User: The target is a type II toxin-antitoxin system RelE/ParE family toxin from Burkholderiales.

Target sequence: MTLPANARIQAAQSFVRSVRTVLEFLHRQDGVSAVRRYAVLLAQLNEARELLRGNPAAGRPARFLQAHSVQGRVLAERAAAFAAAHGVPHLRELVLKPYVLLYAHGDDLVLLLALKHERQLVFDLA

Starting nanobody binder, numbered sequentially along the chain: QVQLQESGGGLVQAGGSLRLSCTTSGRTAFSFAYSWFRQAPGEEREFVGAINVILWEKYYADSVKGRFTISRDNAKNTFYLQMNSLKTEDTAVYYCAAGDGGGVRSASSYDYWGQGTQVTVSS

The predicted pose of the binder on its target:
Amino acid sequence: MTLPANARIQAAQSFVRSVRTVLEFLHRQDGVSAVRRYAVLLAQLNEARELLRGNPAAGRPARFLQAHSVQGRVLAERAAAFAAAHGVPHLRELVLKPYVLLYAHGDDLVLLLALKHERQLVFDLA
Amino acid sequence: QVQLQESGGGLVQAGGSLRLSCTTSGRTAFSFAYSWFRQAPGEEREFVGAINVILWEKYYADSVKGRFTISRDNAKNTFYLQMNSLKTEDTAVYYCAAGDGGGVRSASSYDYWGQGTQVTVSS
């Protein structure tokens, strides 16, 4: 008997940095509630991990790939090249209200790239 | 100000179980990694286990694999060490720690430490 394979979930350094940036944003907004909102975010990320393990294509195609500015186009091209070089050519976003998770995937690998609050303009992919 | 506080230590017979708790507050509630270390009299502080809550990774010393389980309850800002099948060799002061550094097994990777809780395993 063979069980279905689940995708491996990995995280880029940019994702880890972006979680820290989100935490700083929450703390500046309201330090008292920041701990609770971080706990909620961690629960959302765990649920997202489980969803993406079973269905890497669950997110929508990444909206920032339709960038109109020179800076946005450069970022989109870098993200696409990075994704292709790592065998995870499909860039997608998963909405985790009020956050958006940017990730890339292939058939059996999901690479988490960034997290931002929905009111932030751009993902931090540096 | 105390940012990490251990509880749950005590005296237990070999083969028994204990659960240690570490309550995080302030800056440590936002840490990416949480760990337990232990120190027996006359010995150096020894890594026991760690959890990275952003990467969903758990790490254990070989001496405790299969017997100890680390976990975190984000709603309570508390992480735990469940210790089963305890041995007299597990007798030590147990410290919880929090940090964001890369090397989860090294004590130098943790910036914040609790005061310690004594675990004594009798035969």

Every structure and outcome here comes from computational prediction, not measurement.

Could you help me understand the effect of F32W on how well the binder recognises the target?

Model: Predicted recognition suffers. Phe32, in the binder's CDR1 loop, rests against the target's helical residues Val16, Val19 and Arg20. With tryptophan, the binder cannot be placed reliably, perhaps because the larger ring crowds this patch. The starting design remains the running best.

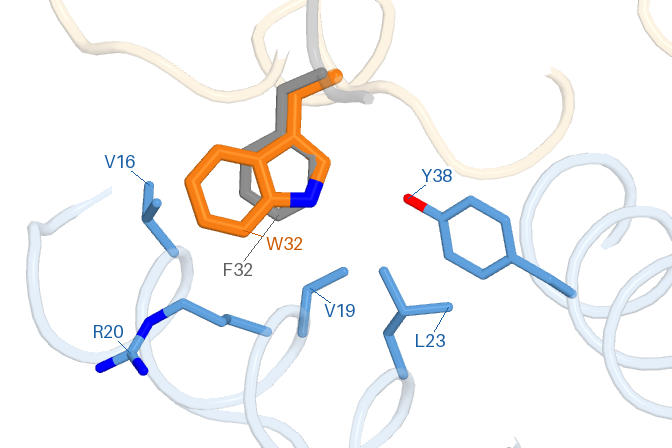
F32W beside target Val16, Val19, Arg20, Leu23 and Tyr38, with the old side chain gray, the new one orange and target residues blue. These views use one predicted model apiece and draw its polar contacts as dashes; the description keeps to bonds found in a majority of the models.

User: Tell me what I54S with W56N does to affinity.

Model: The pair sharply lowers predicted affinity. In CDR2, Ile54 touches target Phe15, Val19 and Tyr38, while Trp56 covers target Leu45, Asn46, Arg49 and Leu112. Small polar replacements leave no dependable binding arrangement, probably through lost hydrophobic packing, though their effects cannot be separated.

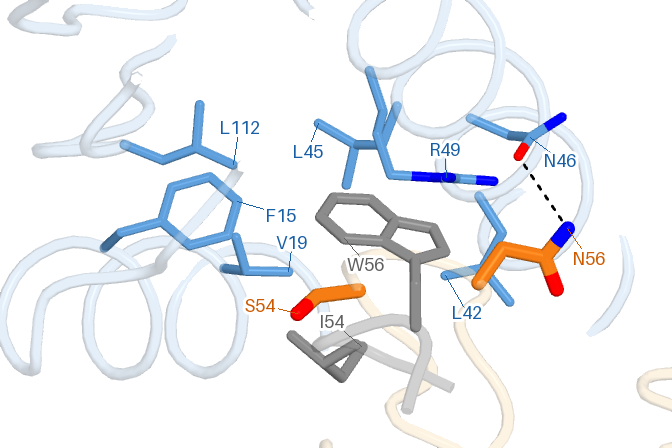
I54S and W56N beside target Phe15, Val19, Leu42, Leu45, Asn46, Arg49 and Leu112.

User: Should the design with D100N and S106R be considered a downgrade from the running best?

Model: No, it is predicted to be essentially a lateral move. In CDR3, position 100 trades a salt bridge with target Arg20 for a backbone hydrogen bond, and position 106 makes no steady contact either way. Binder Arg27 and Phe30 gain contact with target His27, while Phe30 loses target Leu23. Neither swap is kept.

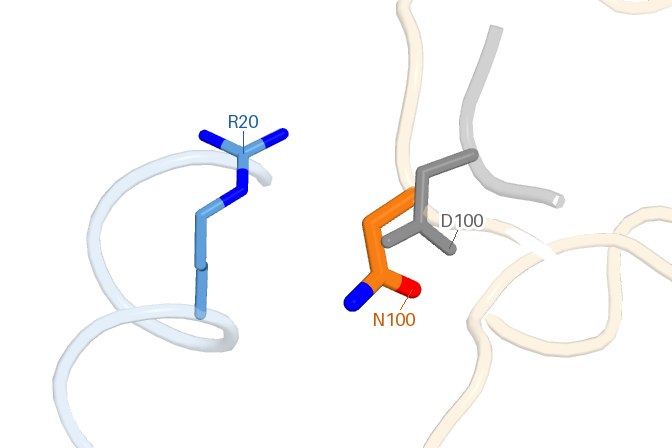
D100N beside target Arg20.

User: How do F30Y and I54W together alter recognition?

Model: Modelled recognition worsens. Binder Phe30 sits among target Leu23, Ala34, Val35 and Tyr38, and binder Ile54 also faces largely nonpolar residues. An added hydroxyl or a bulkier ring may fit poorly, but the new complex is too uncertain to say which.

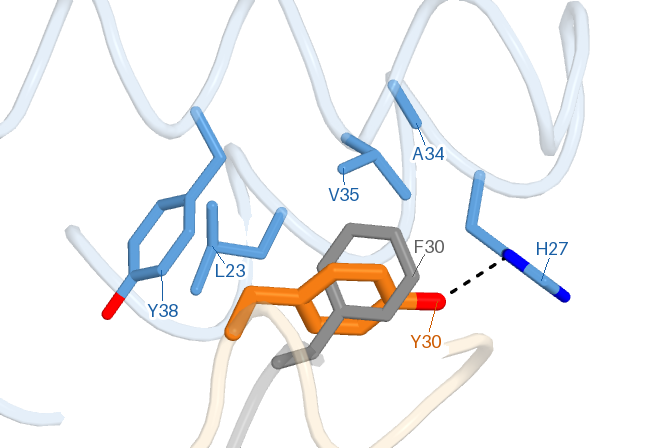
F30Y beside target Leu23, His27, Ala34, Val35 and Tyr38.

User: Would F30L with D100N strengthen the binder's grip?

Model: Yes, predicted binding strengthens greatly, making this the running best. Leu30 keeps target Ala34, Val35 and Tyr38 and exchanges Leu23 for His27. Asn100 again replaces the salt bridge to target Arg20 with a backbone hydrogen bond. Binder Arg27 also gains target His27, and binder Ile54 gains target Val16. Smaller, more flexible leucine may let the loop settle better, although neither swap is tested alone.

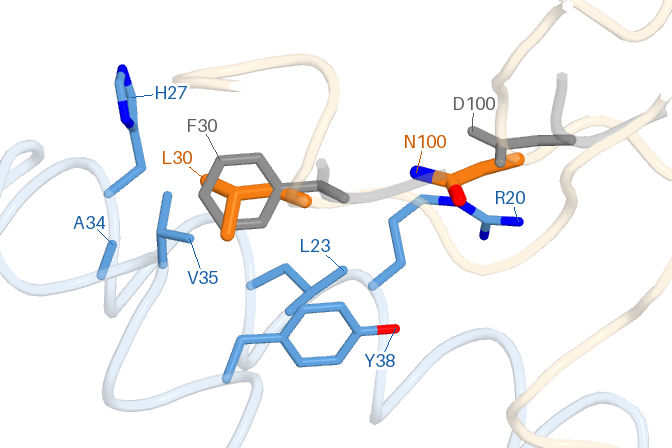
F30L and D100N beside target Arg20, Leu23, His27, Ala34, Val35 and Tyr38.

User: Choose one label for S31P: beneficial, detrimental, or neutral.

Model: Strongly detrimental, by prediction. Ser31 in CDR1 makes a backbone hydrogen bond to target Tyr38, and with proline no clear binding mode emerges. Proline lacks an amide hydrogen and restricts the backbone, so it may break that bond or distort the loop.

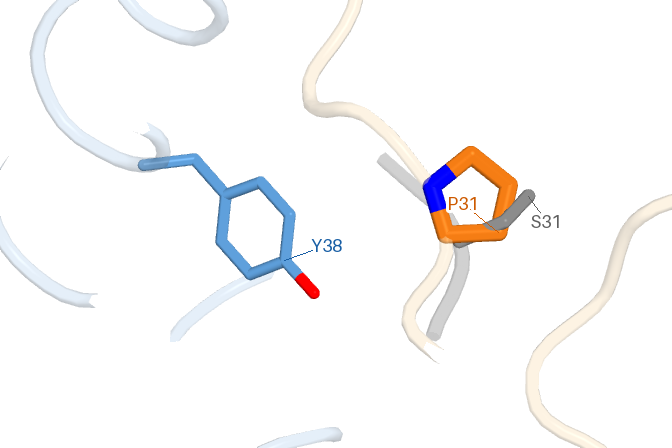
S31P beside target Tyr38.

User: Can you explain the effect of A29Y plus F32Y on recognition?

Model: Computed recognition suffers badly. In CDR1, Ala29 touches only target Val35, whereas Tyr29 also reaches Tyr38, Ala39 and Leu42. Binder position 32 meets target Val16 with either ring. Meanwhile, binder Val53 loses target Leu42, Ile54 loses target Val16, and Trp56 loses its hydrogen bond to target Asn46. Extra bulk in CDR1 may be displacing CDR2.

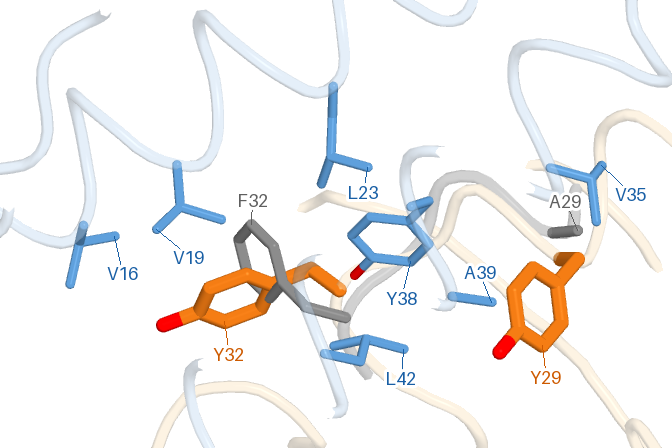
A29Y and F32Y beside target Val16, Val19, Leu23, Val35, Tyr38, Ala39 and Leu42.

User: Tell me what W56F does to affinity.

Model: It lowers expected affinity. Trp56 lies against target Leu45, Arg49 and Leu112 and hydrogen-bonds to Asn46. Phenylalanine still touches the three helical residues but loses the bond and the strand residue Leu112. Binder framework residue Asn74 gains target Ala39, apparently too little to replace tryptophan's reach and ring NH.

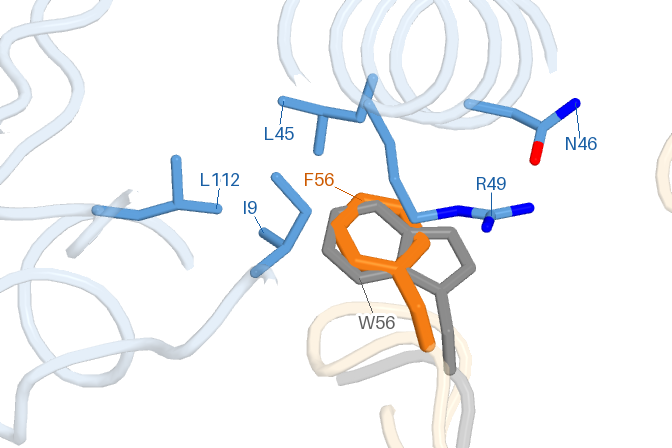
W56F beside target Ile9, Leu45, Asn46, Arg49 and Leu112.

User: Is the design with N52D and N100D a downgrade from the running best?

Model: Yes, a predicted downgrade. Asp100 restores the salt bridge with target Arg20, but binder Ile54 loses target Val19. Position 52 in CDR2 has no stable target contact before or after, and the contacts do not reveal which swap is responsible.

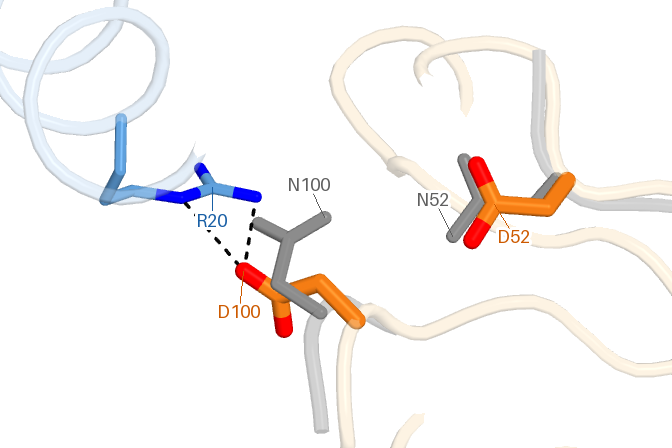
N52D and N100D with target Arg20.

User: How do F32W and N100W alter the way the binder recognises the target?

Model: Predicted recognition worsens considerably. Trp32 touches target Val16, as Phe32 does. Trp100 gives up the backbone hydrogen bond to lean on target Arg20, Leu23 and Glu24, and binder Ile54 loses target Val16. The large rings may keep the binder from seating closely.

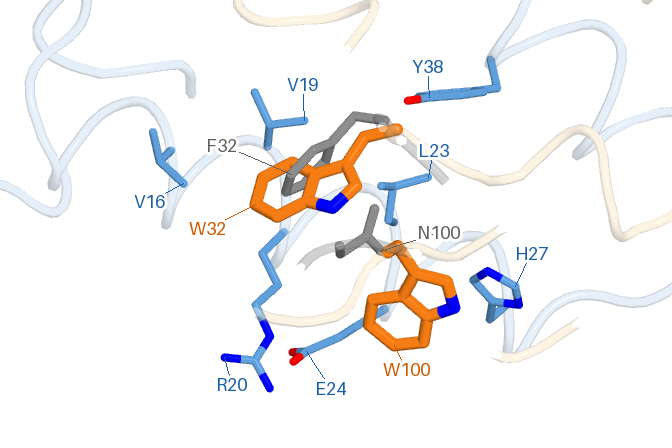
F32W and N100W beside target Val16, Val19, Arg20, Leu23, Glu24, His27 and Tyr38.

User: Would S31T strengthen how the binder grips the target?

Model: Yes, it strengthens modelled binding and joins F30L and D100N in the running best. Thr31 keeps serine's backbone hydrogen bond to target Tyr38, so the contacts do not explain the gain. Its branched side chain might steady the loop while retaining a hydroxyl.

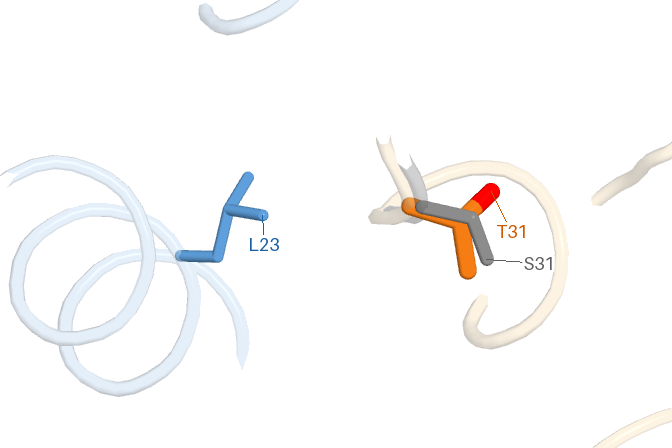
S31T beside target Leu23.

User: Is G26I beneficial, detrimental, or neutral?

Model: Highly detrimental in the prediction. Gly26 in CDR1 only grazes target Val35, yet isoleucine leaves the binder's placement unresolved. The loop may need glycine's backbone freedom, or lack room for a side chain.

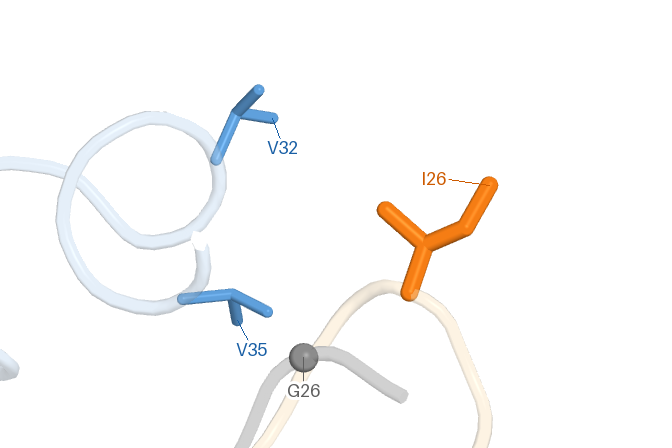
G26I, overlaid on the earlier design's pose, beside target Val32 and Val35.

User: Help me understand the effect of N100I on recognition.

Model: Recognition is predicted to suffer greatly. Asn100 makes the backbone hydrogen bond to target Arg20, while the isoleucine design yields no trustworthy complex. A branched, nonpolar side chain may disfavor the loop shape supporting that bond.

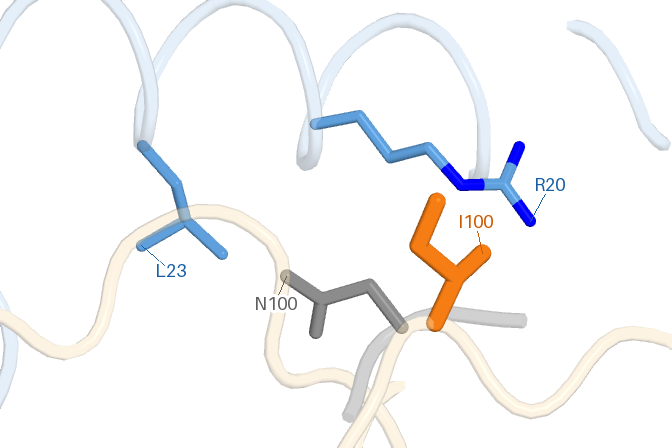
N100I, overlaid on the earlier design's pose, beside target Arg20 and Leu23.

User: What does W56I do to affinity?

Model: It lowers computed affinity steeply, leaving the binding geometry uncertain. Isoleucine's side chain cannot hydrogen-bond to target Asn46 and probably cannot span Leu45, Arg49 and Leu112 as tryptophan does. Together with W56F, this suggests the site rewards a broad aromatic ring with a hydrogen-bond donor.

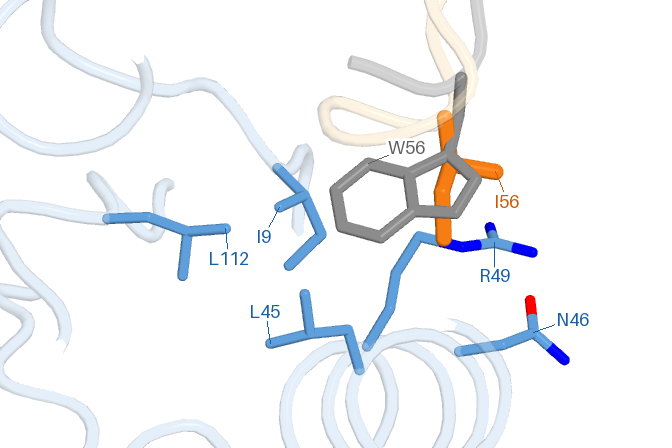
W56I beside target Ile9, Leu45, Asn46, Arg49 and Leu112.

User: Should T31V count as a downgrade from the running best?

Model: Yes, a large predicted downgrade. Thr31 has the backbone hydrogen bond to target Tyr38, whereas the valine design finds no convincing fit. Valine has nearly threonine's shape, so the hydroxyl shared by serine and threonine seems important, though a backbone contact does not show why.

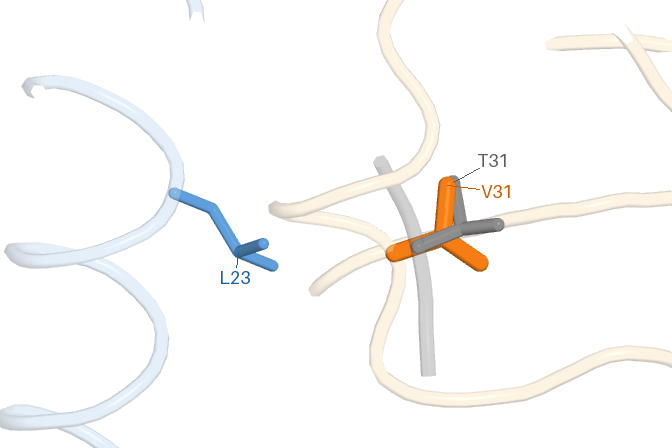
T31V, overlaid on the earlier design's pose, beside target Leu23.

User: How does R27I with I54L alter recognition?

Model: Modelled recognition worsens severely. Binder Arg27 lies against target His27, and binder Ile54 against target Phe15, Val16 and Val19. No reliable contacts can be read after the swaps. Losing arginine's reach, changing the branching at 54, or both could be responsible.

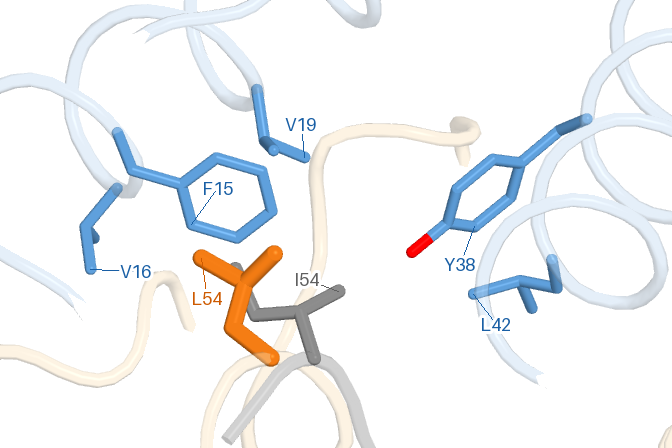
I54L, overlaid on the earlier design's pose, beside target Phe15, Val16, Val19, Tyr38 and Leu42.

User: Would V53N with N100E strengthen the grip?

Model: No, the predicted grip is far weaker. Asn53 touches target Leu42 as valine does, but brings a polar amide to a nonpolar neighbour. Glu100 replaces the backbone hydrogen bond to target Arg20 with a salt bridge. Target Leu23 switches from binder Leu30 to Phe32, and binder Ile54 loses target Phe15. Either swap could be disturbing the packing.

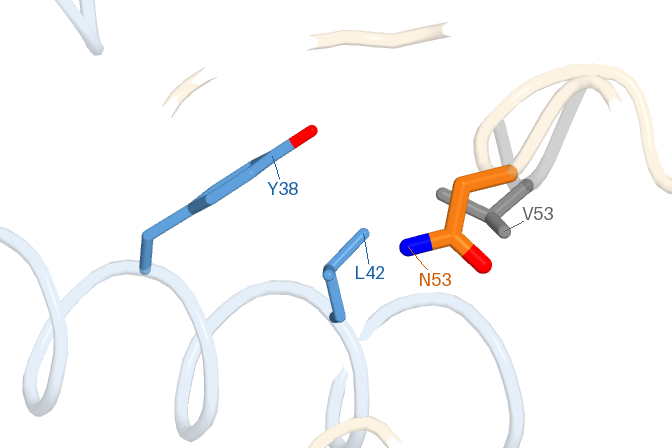
V53N beside target Tyr38 and Leu42.

User: Which design is best overall, and what does this target want from a binder?

Model: The best carries F30L, S31T and D100N, and is predicted to bind far better than the start, with a confidently modelled interface.

Its sequence: QVQLQESGGGLVQAGGSLRLSCTTSGRTALTFAYSWFRQAPGEEREFVGAINVILWEKYYADSVKGRFTISRDNAKNTFYLQMNSLKTEDTAVYYCAAGNGGGVRSASSYDYWGQGTQVTVSS

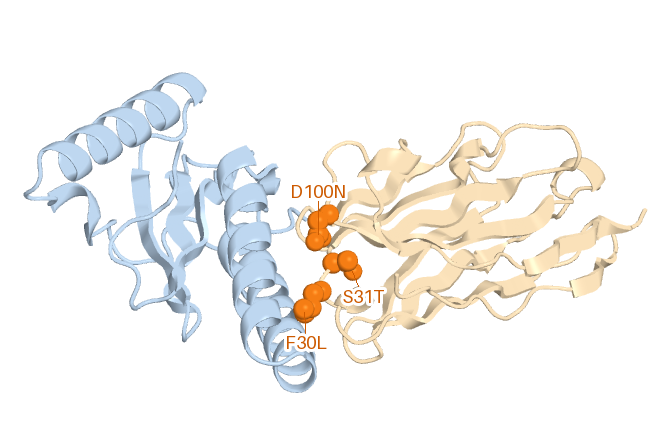
The whole final complex, with the target pale blue, the binder pale orange and side chains that differ from the start as orange spheres.

The predictions favor closely fitted hydrophobic side chains from CDR1 and CDR2 across the target's helices. Binder Leu30 sits among target Leu23, His27, Ala34, Val35 and Tyr38. Binder Phe32 and Ile54 share the patch around target Val16 and Val19, while binder Val53 and Asn74 meet target Leu42. Tryptophan is preferred at binder position 56, where it spans target Leu45, Arg49 and Leu112 and hydrogen-bonds to Asn46.

Around this core, they favor binder Thr31 and neutral Asn100, with backbone hydrogen bonds to target Tyr38 and Arg20 respectively. They also favor keeping binder Gly26 and, less certainly, Arg27 against target His27 and small Ala29 against target Val35.

On the binder, they argue against tryptophan at 32, proline or valine at 31, isoleucine at 26 or 100, and smaller residues at 56. Paired swaps also caution against polar residues at 53 and 54. No design that adds aromatic bulk or restores the salt bridge to target Arg20 improves predicted binding.